# Nanobody substitutions against ribonuclease VapC

The target was ribonuclease VapC from Hyphomicrobiales.

Target sequence: MSELVVDASVATCWFVREAATEKANGLIAATANLVAPSLMLAELANTLWKKTRRGEIRADLAEAGLREIRRFVPLIVELPDLIPPALALAQELGHPVYDCVYLALARRRGAPFVTLDRVLTARLAGTRYASDTVLLDDWKGH

Starting nanobody, numbered sequentially along the chain: DVQLQASGGGSVQAGGSLRLSCVASQNISRFIALGWYRQVPGSQRERVALIGFINNDIAGSVEGRFTISRDNAKNSIYLQMNNLKPEDSAVYYCRAKYGSDYWGQGTQVTVSS

In silico complex, binder last:
């Protein structure tokens, strides 16, 4: 079975109407299983909290989104084993560790990291890691 | 072991309407990827509609004509198909995902000019 790694920016699109929501729904409909590091849950919570403060989502819907996320992303991988390889990637790439956690997971699982992060994707272009990420807009799967 | 039973297909003239039903053997409130797909012989199945958390996802070719809904009390999802066209003729399948993918056996829709 194929897998796709997703981050909080993609997951947010399922719970708050964003420009990318239709493409993000394509990931739910895909045959691939969705995977994320446990860090994604904290990042999603923080993003939903910020959007609540700005009036973009009600607090009860933000709470419901966190309850529902594990139905959408059933495989949550614990951080401790991801941190050493994430630090090594961060040092090699000159890029923050938090983003490299997702890249480390993608490499460990042999699964593309589907993201809205154009800066990271551009950073990886031309490196041996280029195939480990794909922008959500460019993802062609079912 | 989830079983999905699709029904409601049939023959209609172009411009007509049909309502497809899919009944699950278990509670559907925990399922994701609840939706409808269709297939013409010799082609791959294509997604028609998907139940979303906030908004449903409807394929562009049927947007404005088809509506998807759910009734958790009846363990059912529905596809309301209005203004049917001959190109909508296909076998329609419902799908649900809960760890594994579950597919209904399909219901034939035939739209005559």
């Amino acid at each position: 079975m194929s897998e796709l790694v997703v981050d909080a920016s993609v997951a947010t699109c399922w719970f708050v109407r964003e420009a990318a929501t239709e493409k993000a729904n394509g990931l739910i409909a895909a045959t691939a299983n969705l995977v994320a590091p446990s860090l994604m849950l904290a990042e999603l919570a923080n993003t939903l909290w910020k959007k609540t403060r700005r009036g973009e989502i009600r607090a009860d819907l933000a709470e419901a989104g966190l309850r529902e996320i594990r139905r959408f992303v059933p495989l949550i991988v614990e951080l401790p084993d991801l941190i050493p390889p994430a630090l090594a990637l961060a040092q090699e790439l000159g890029h923050p560790v938090y983003d490299c956690v997702y890249l480390a997971l993608a490499r460990r699982r042999g699964a593309p990291f589907v993201t809205l992060d154009r800066v990271l994707t551009a950073r990886l272009a031309g490196t041996r890691y280029a195939s480990d990420t794909v922008l959500l807009d460019d993802w062609k799967g079912h | 072991d989830v079983q999905l039973q699709a029904s409601g297909g049939g023959s209609v003239q172009a411009g007509g309407s049909l309502r497809l039903s899919c009944v699950a053997s278990q509670n559907i409130s925990r399922f994701i990827a609840l939706g409808w797909y269709r297939q013409v012989p010799g082609s791959q199945r294509e997604r028609v509609a998907l139940i979303g958390f906030i908004n449903n996802d409807i394929a562009g070719s049927v947007e404005g004509r088809f509506t998807i809904s759910r009734d958790n009390a009846k363990n059912s999802i529905y596809l309301q198909m209005n203004n049917l066209k001959p190109e909508d003729s296909a076998v329609y399948y419902c799908r649900a995902k809960y760890g594994s993918d579950y597919w209904g056996q399909g219901t034939q829709v035939t739209v005559s000019s």

All structures here were computed, and every binding outcome is a prediction drawn from those models rather than a measurement.

## 1. p.Ser29Tyr + p.Arg95Met

The mutant p.Ser29Tyr + p.Arg95Met ranked lower than the starting design, which remained the reference. In the starting complex, the backbone of Ser29 in CDR1 hydrogen-bonded to target Arg71, while Arg95 in CDR3 lay against target Ala29 and bonded to its backbone. Methionine keeps a long side chain but cannot donate that hydrogen bond. The mutant could not be placed reliably on the target, and neither substitution could be blamed alone.

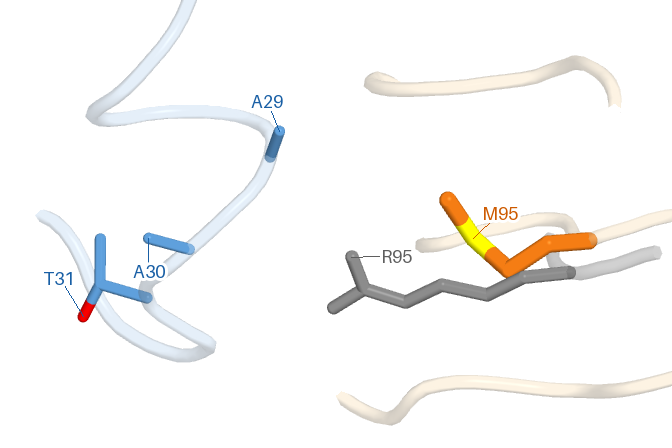
Close-up of p.Arg95Met near target Ala29, Ala30 and Thr31, with the old side chain in gray, the new one in orange and target residues in blue. Throughout, dashed lines are the polar contacts of just the one model drawn; a bond that most other predictions lack is treated as absent in the text.

## 2. p.Ser29Arg + p.Leu50Asp

With p.Ser29Arg + p.Leu50Asp, the nanobody was less likely to bind, by the model. Leu50 in CDR2 had rested on target Asn25, where aspartate would be costly to strip of water. Arginine at 29 might also have been repelled by target Arg71. Without a dependable pose, both explanations remained guesses.

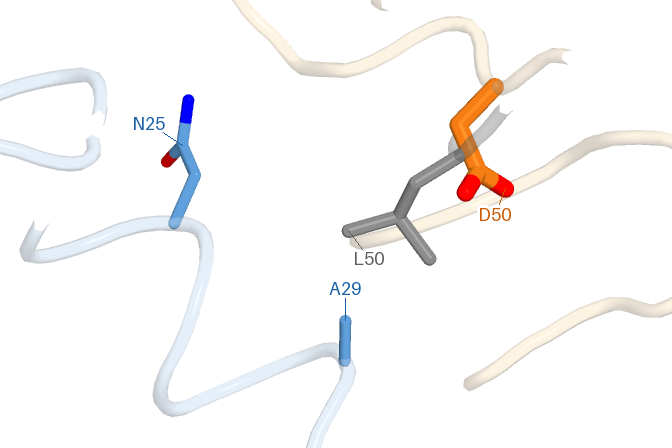
The p.Leu50Asp substitution beside target Asn25 and Ala29.

## 3. p.Asn55Ile

On its own, p.Asn55Ile ranked below the reference. Asn55 in CDR2 had only grazed target Arg17, and the mutant had no well-defined binding mode. So faint a contact did not explain the loss, although a β-branched residue may have suited the loop's conformation poorly.

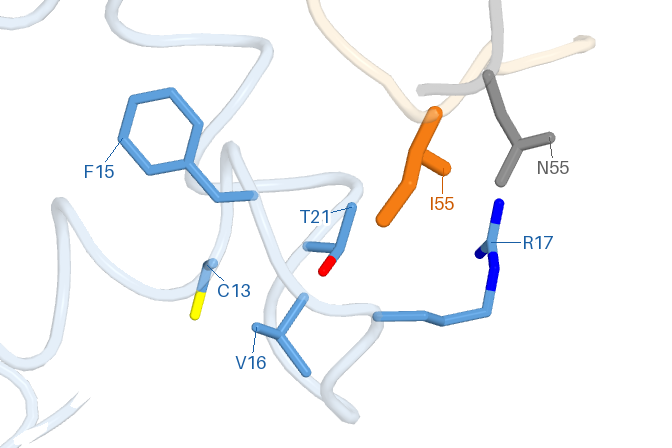
Position 55 in p.Asn55Ile, with target Cys13, Phe15, Val16, Arg17 and Thr21.

## 4. p.Phe31Glu

The model judged p.Phe31Glu less likely to bind. Phe31 in CDR1 had bonded to target Arg71 through its backbone, which glutamate could in principle also do. Yet the complex became uncertain, despite the opposite charges on offer. The aromatic ring may have helped hold CDR1 in shape.

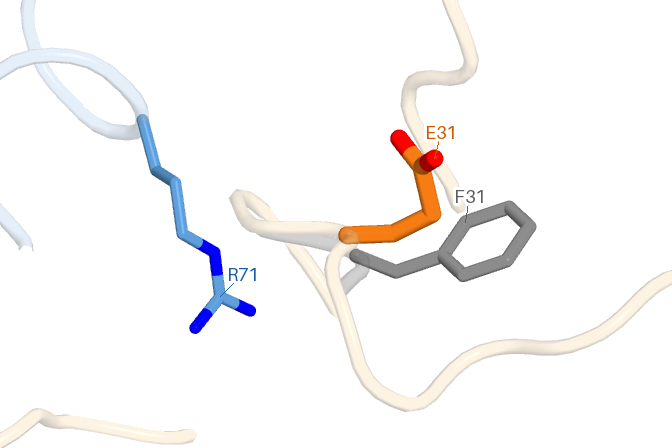
The p.Phe31Glu substitution and target Arg71.

## 5. p.Arg95Val

The single substitution p.Arg95Val ranked lower. Valine has neither the reach nor the donor groups with which CDR3 Arg95 engaged target Ala29, and no convincing pose emerged. With nothing else changed, this was direct evidence that the starting design relied on that arginine.

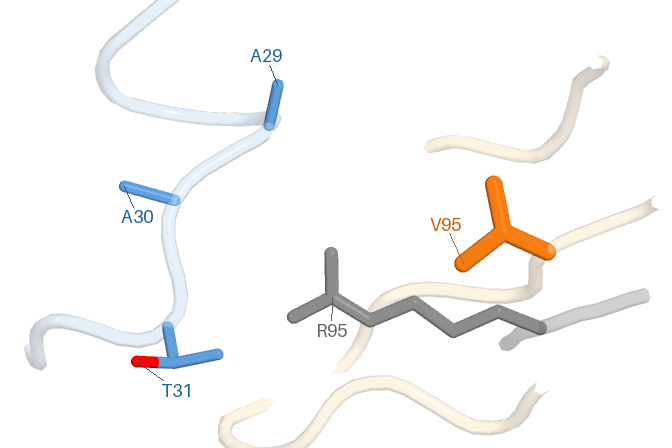
Target Ala29, Ala30 and Thr31 around p.Arg95Val.

## 6. p.Phe53Glu + p.Arg95Lys

Combining p.Phe53Glu + p.Arg95Lys gave a mutant that ranked beneath the reference. Phe53 in CDR2 had covered target Phe15, Ala64 and Glu68, so glutamate would put a charge on a largely nonpolar patch, next to another acid. Lysine kept the charge at 95 but lacked arginine's broad hydrogen-bonding head. Either could have accounted for the failure to settle into a clear pose.

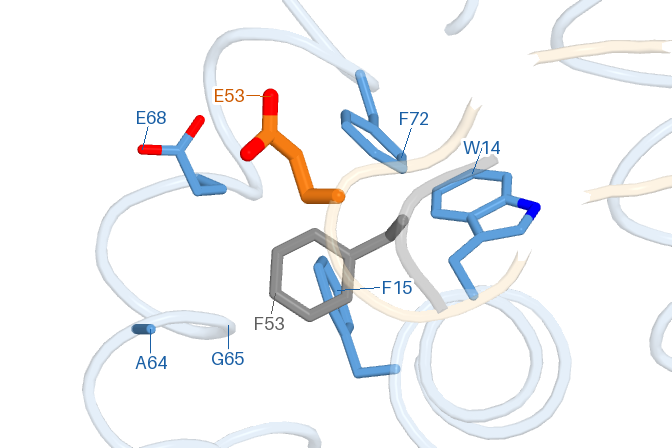
The p.Phe53Glu substitution among target Trp14, Phe15, Ala64, Gly65, Glu68 and Phe72.

## 7. p.Tyr98Asp

The ranking was essentially unchanged by p.Tyr98Asp. Tyr98 in CDR3 had no persistent partner, and aspartate merely brushed target Arg71. Elsewhere, binder Ile54 picked up target Val16 and Arg17, and binder Asp57 met target Glu22. The hydrogen bonds from binder Ser29 to target Arg71 and from binder Lys97 to the target Ala32 backbone disappeared. Gains and losses apparently cancelled, and the starting design stayed the reference.

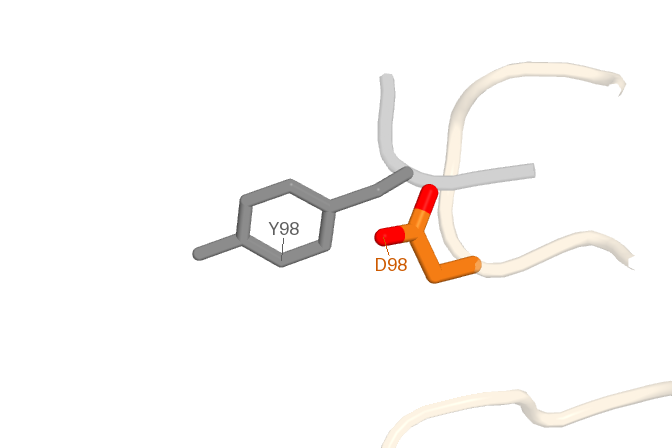
Close-up of p.Tyr98Asp, with no target residue near enough to draw.

## 8. p.Ala33Leu

The mutant p.Ala33Leu ranked far higher and became the reference. Ala33 in CDR1 had scarcely reached target Ile28, whereas leucine sat against both Ile28 and Ala29, probably filling a hydrophobic gap beside that helix.

The nanobody also shifted on the target. Binder Lys97 came against target Ile28 and binder Tyr98 against target Arg71. In exchange, binder Ser29 lost its bond to Arg71, framework Arg47 left target Ala29, and binder Phe53 left target Glu68. Those contacts were evidently dispensable in the new pose.

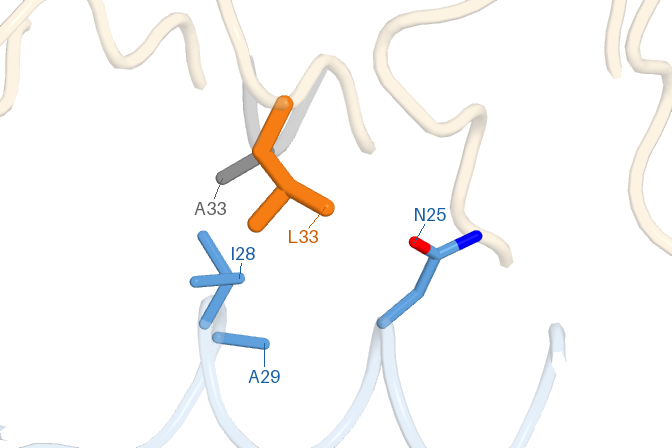
The p.Ala33Leu substitution with target Asn25, Ile28 and Ala29, the old binder superposed on the new pose.

## 9. p.Tyr98Asp

On the Leu33 background, p.Tyr98Asp ranked about level with the reference and was not kept. Tyr98 had both leaned on target Arg71 and bonded to it through its own backbone. Aspartate kept only the backbone bond, suggesting that the ring contributed little.

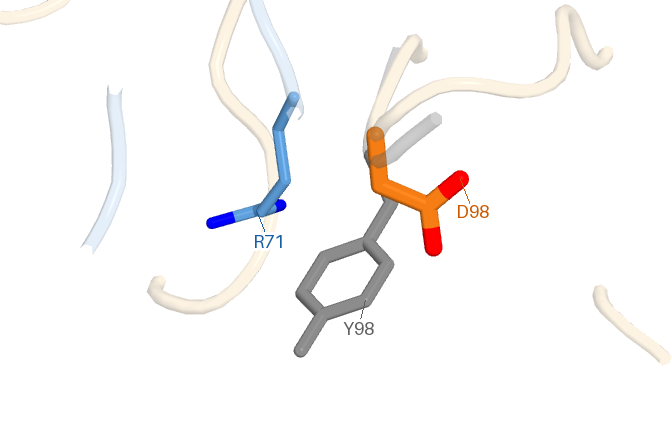
The p.Tyr98Asp substitution next to target Arg71.

## 10. p.Ile32Val

By the model, p.Ile32Val was far less likely to bind. Valine at this CDR1 position touched the same target residues as isoleucine, namely Ile28, Arg71 and Phe72, and binder Lys97 even gained a hydrogen bond to the target Ile28 backbone. The contacts therefore did not explain the drop. My inference was that a side chain one carbon smaller filled this hydrophobic site less snugly.

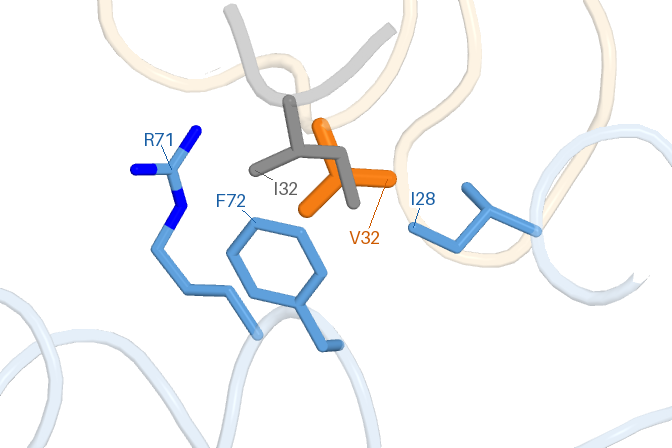
Target Ile28, Arg71 and Phe72 around p.Ile32Val.

## 11. p.Gly52Ser + p.Ala59Ile

The CDR2 pair p.Gly52Ser + p.Ala59Ile ranked far lower. Serine, like glycine, only skimmed target Asn25. Ala59 had been in marginal contact with target Glu22, while isoleucine pressed on Asn25. The pose moved, and binder Arg95 gained a bond to the target Ala30 backbone. Bulk at 59 may have displaced the nanobody, or the hydroxyl at 52 may have lacked a partner, but the effects could not be separated.

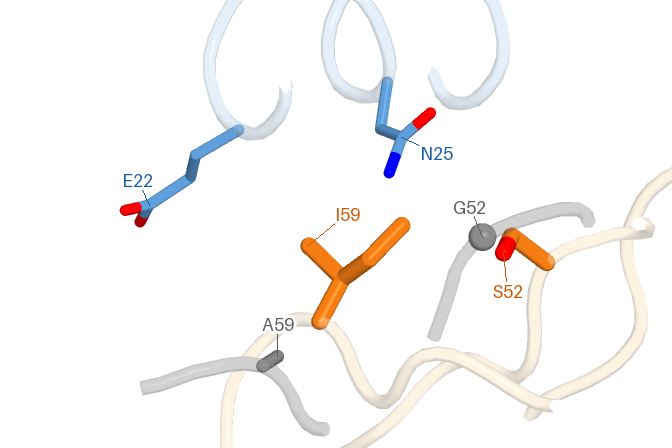
The p.Gly52Ser and p.Ala59Ile substitutions with target Glu22 and Asn25.

## 12. p.Asn56Ser + p.Asp57Gln

With p.Asn56Ser + p.Asp57Gln, the design ranked higher, and both substitutions were carried forward. The original CDR2 residues had each made only glancing contact with target Arg17. Ser56 had no regular partner, but Gln57 lay along target Glu22 and hydrogen-bonded to its backbone and to Asn25. Binder Phe53 also regained target Glu68.

A longer, neutral amide plausibly suited this polar, acidic stretch of helix better than aspartate. The contacts pointed to Gln57, though it was never tested alone.

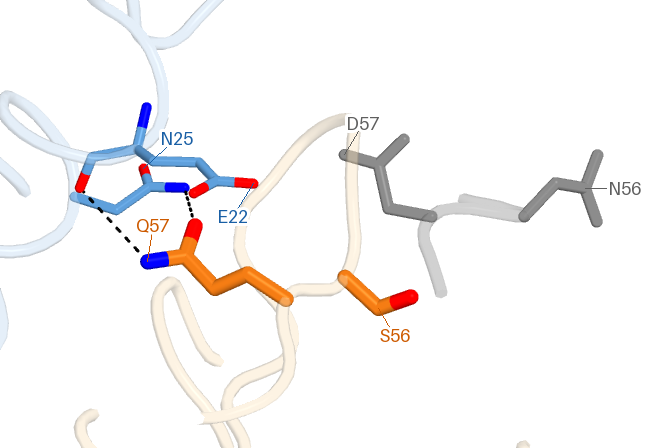
The p.Asn56Ser and p.Asp57Gln substitutions with target Glu22 and Asn25, the old binder overlaid on the new pose.

## 13. p.Gly52Val

Adding p.Gly52Val made the nanobody more likely to bind, by the model, and set a new reference. Where glycine had hardly met target Asn25, valine bridged Asn25 and Phe72, probably occupying empty space with a compact nonpolar group.

The rest of CDR2 adjusted. Phe53 traded target Glu68 and Phe72 for Ala64 and Gly65, Ile54 left target Trp14, and the Ser56 backbone bonded to target Arg17.

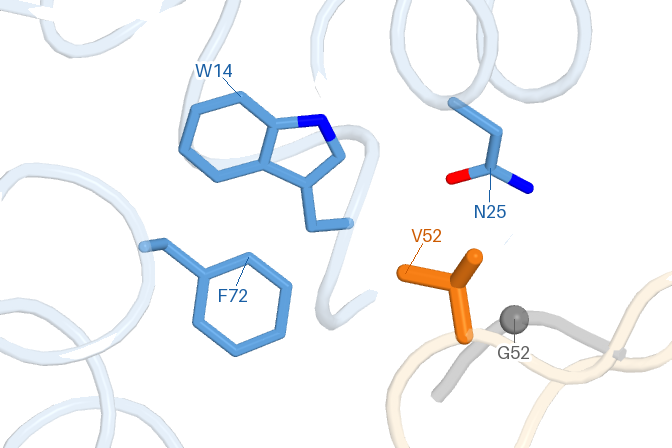
The p.Gly52Val substitution among target Trp14, Asn25 and Phe72.

## 14. p.Ile32Ala + p.Val52Leu

The double mutant p.Ile32Ala + p.Val52Leu ranked far below the reference. Ala32 kept target Arg71 and Phe72 but no longer reached Ile28. Leu52 kept target Asn25 and exchanged Phe72 for Ile28.

Binder Phe53 returned to target Glu68 and Phe72, and binder Asn55 bonded to the target Trp14 backbone. However, binder Ser56 lost its bond to target Arg17, and Gln57 lost its packing on target Glu22 and its bond to Asn25. The result agreed with the earlier cost of shrinking Ile32, although leucine may also have crowded CDR2.

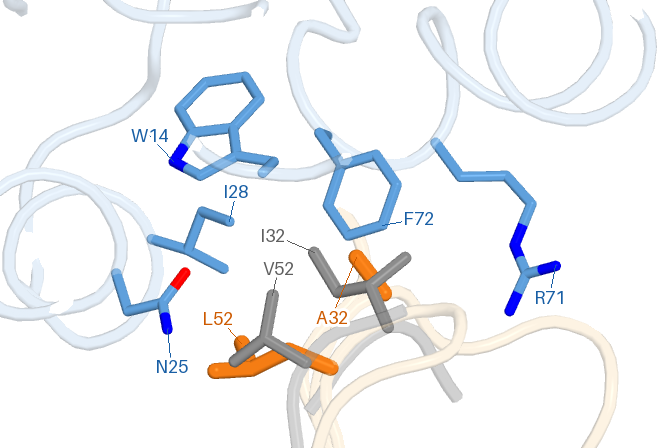
The p.Ile32Ala and p.Val52Leu substitutions with target Trp14, Asn25, Ile28, Arg71 and Phe72.

## 15. p.Arg30Tyr + p.Phe53Tyr

A lower rank followed p.Arg30Tyr + p.Phe53Tyr. Position 30 in CDR1 kept its backbone bond to target Arg71. Tyr53 stayed on target Phe15 but moved from Ala64 and Gly65 to Glu68 and Phe72. Binder Val52 switched from target Phe72 to Ile28, and binder Asn55 met target Thr21. The added hydroxyl may have fitted poorly against the helix at Ala64 and Gly65, though an effect from position 30 could not be excluded.

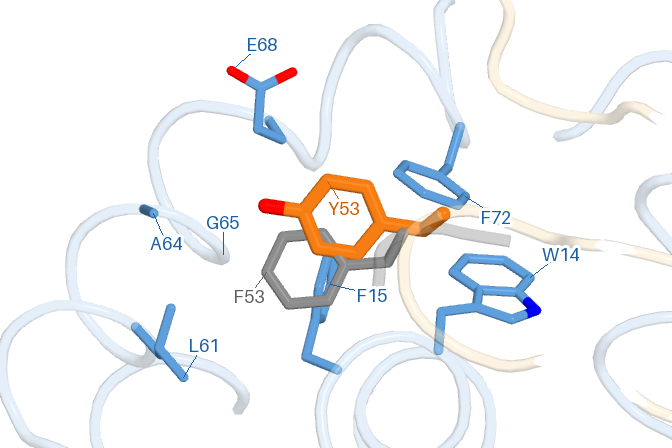
The p.Phe53Tyr substitution with target Trp14, Phe15, Leu61, Ala64, Gly65, Glu68 and Phe72.

## 16. p.Ser29Asn + p.Asn55Phe

The mutant p.Ser29Asn + p.Asn55Phe ranked about the same as the reference and was set aside. Asn29 turned a faint contact with target Arg71 into a bond from its own backbone. Asn55 had loosely bordered target Cys13 through Arg17, whereas phenylalanine settled on Phe15, Val16 and Arg17. The added contacts brought no predicted benefit, perhaps because they lay at the rim of the interface.

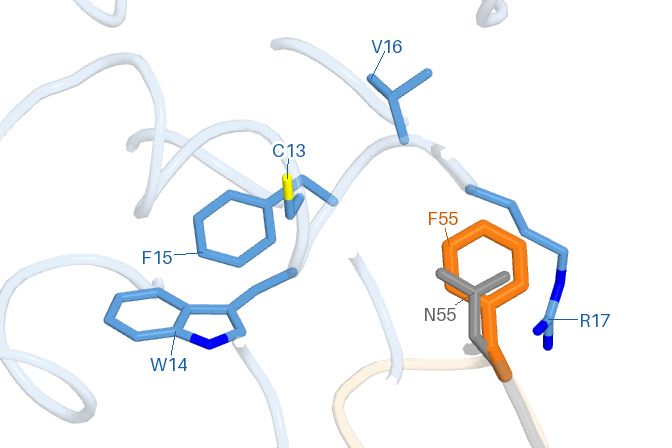
Target Cys13, Trp14, Phe15, Val16 and Arg17 beside p.Asn55Phe.

## 17. p.Gly99Tyr

By the model, p.Gly99Tyr was about as likely to bind as the reference, which stayed in place. Gly99 in CDR3 had made no lasting contact. Tyrosine reached target Pro74, a natural partner for an aromatic ring, but binder Lys97 lost its bond to the target Ile28 backbone. One change may have offset the other.

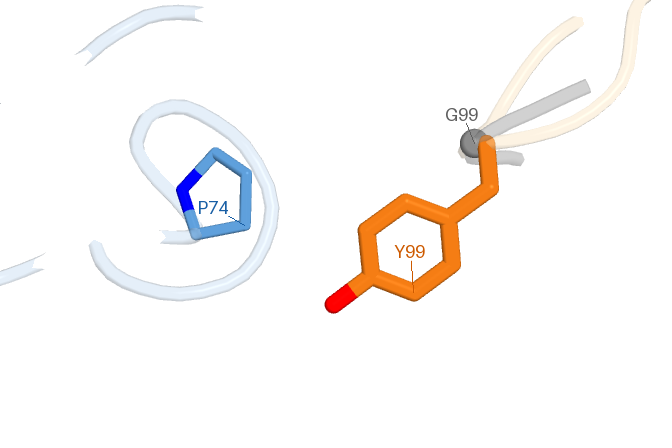
The p.Gly99Tyr substitution and target Pro74.

## 18. p.Ile58Val + p.Tyr98Asp

Together, p.Ile58Val + p.Tyr98Asp ranked higher and were retained. Neither position 58 in CDR2 nor position 98 in CDR3 held a consistent target contact, before or after. The only gain was binder Phe53 reaching target Trp14, so any effect was presumably indirect. Asp98 had been neutral on earlier backgrounds, but that did not establish Val58 as the cause here.

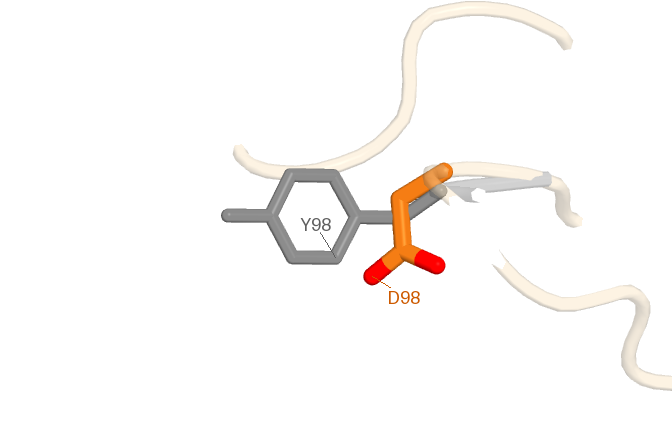
Close-up of p.Tyr98Asp, with no target residue within drawing range.

## The final design

The best design carried p.Ala33Leu + p.Gly52Val + p.Asn56Ser + p.Asp57Gln + p.Ile58Val + p.Tyr98Asp. It ranked far higher than the start, and its interface was predicted with confidence.

Final sequence: DVQLQASGGGSVQAGGSLRLSCVASQNISRFILLGWYRQVPGSQRERVALIVFINSQVAGSVEGRFTISRDNAKNSIYLQMNNLKPEDSAVYYCRAKDGSDYWGQGTQVTVSS

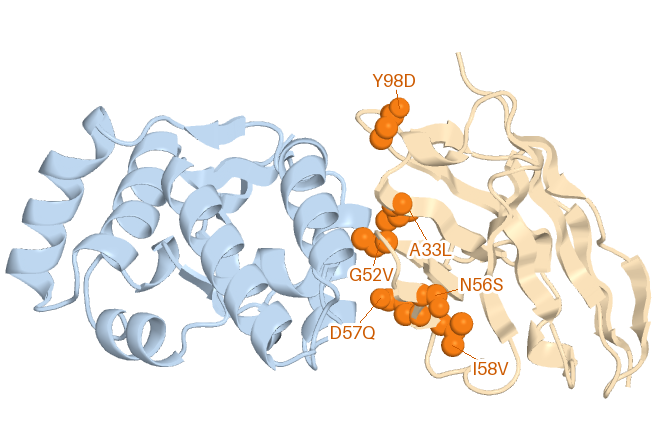
The whole final complex, with the target in pale blue, the binder in pale orange and side chains that differ from the start as orange spheres.

## What this target wants from a binder

The predictions favored closely fitted aliphatic side chains around target Ile28, Ala29 and Phe72: isoleucine at binder position 32, leucine at 33 and valine at 52. Each had support from a single substitution. Beside them, binder Phe53 covered target Trp14, Phe15, Ala64 and Gly65, and both mutants carrying a more polar residue there ranked lower, though each had another change.

Around this core, the models favored hydrogen bonds. Binder Arg95 engaged the backbone of target Ala29, and Lys97 that of Ile28 and Ala30. The neutral amide of binder Gln57 lay on target Glu22 and bonded to Asn25, while the backbones of binder Arg30 and Ser56 bonded to target Arg71 and Arg17, respectively.

The predictions argued against shrinking Ile32, replacing Arg95, or introducing Glu31 or Ile55. Evidence against Asp50, Glu53, Ser52, Leu52 and Ile59 came only from paired substitutions. Mutants with added aromatic contacts at 55 or 99 gained nothing in the models, which most clearly rewarded filling the gaps at 33 and 52.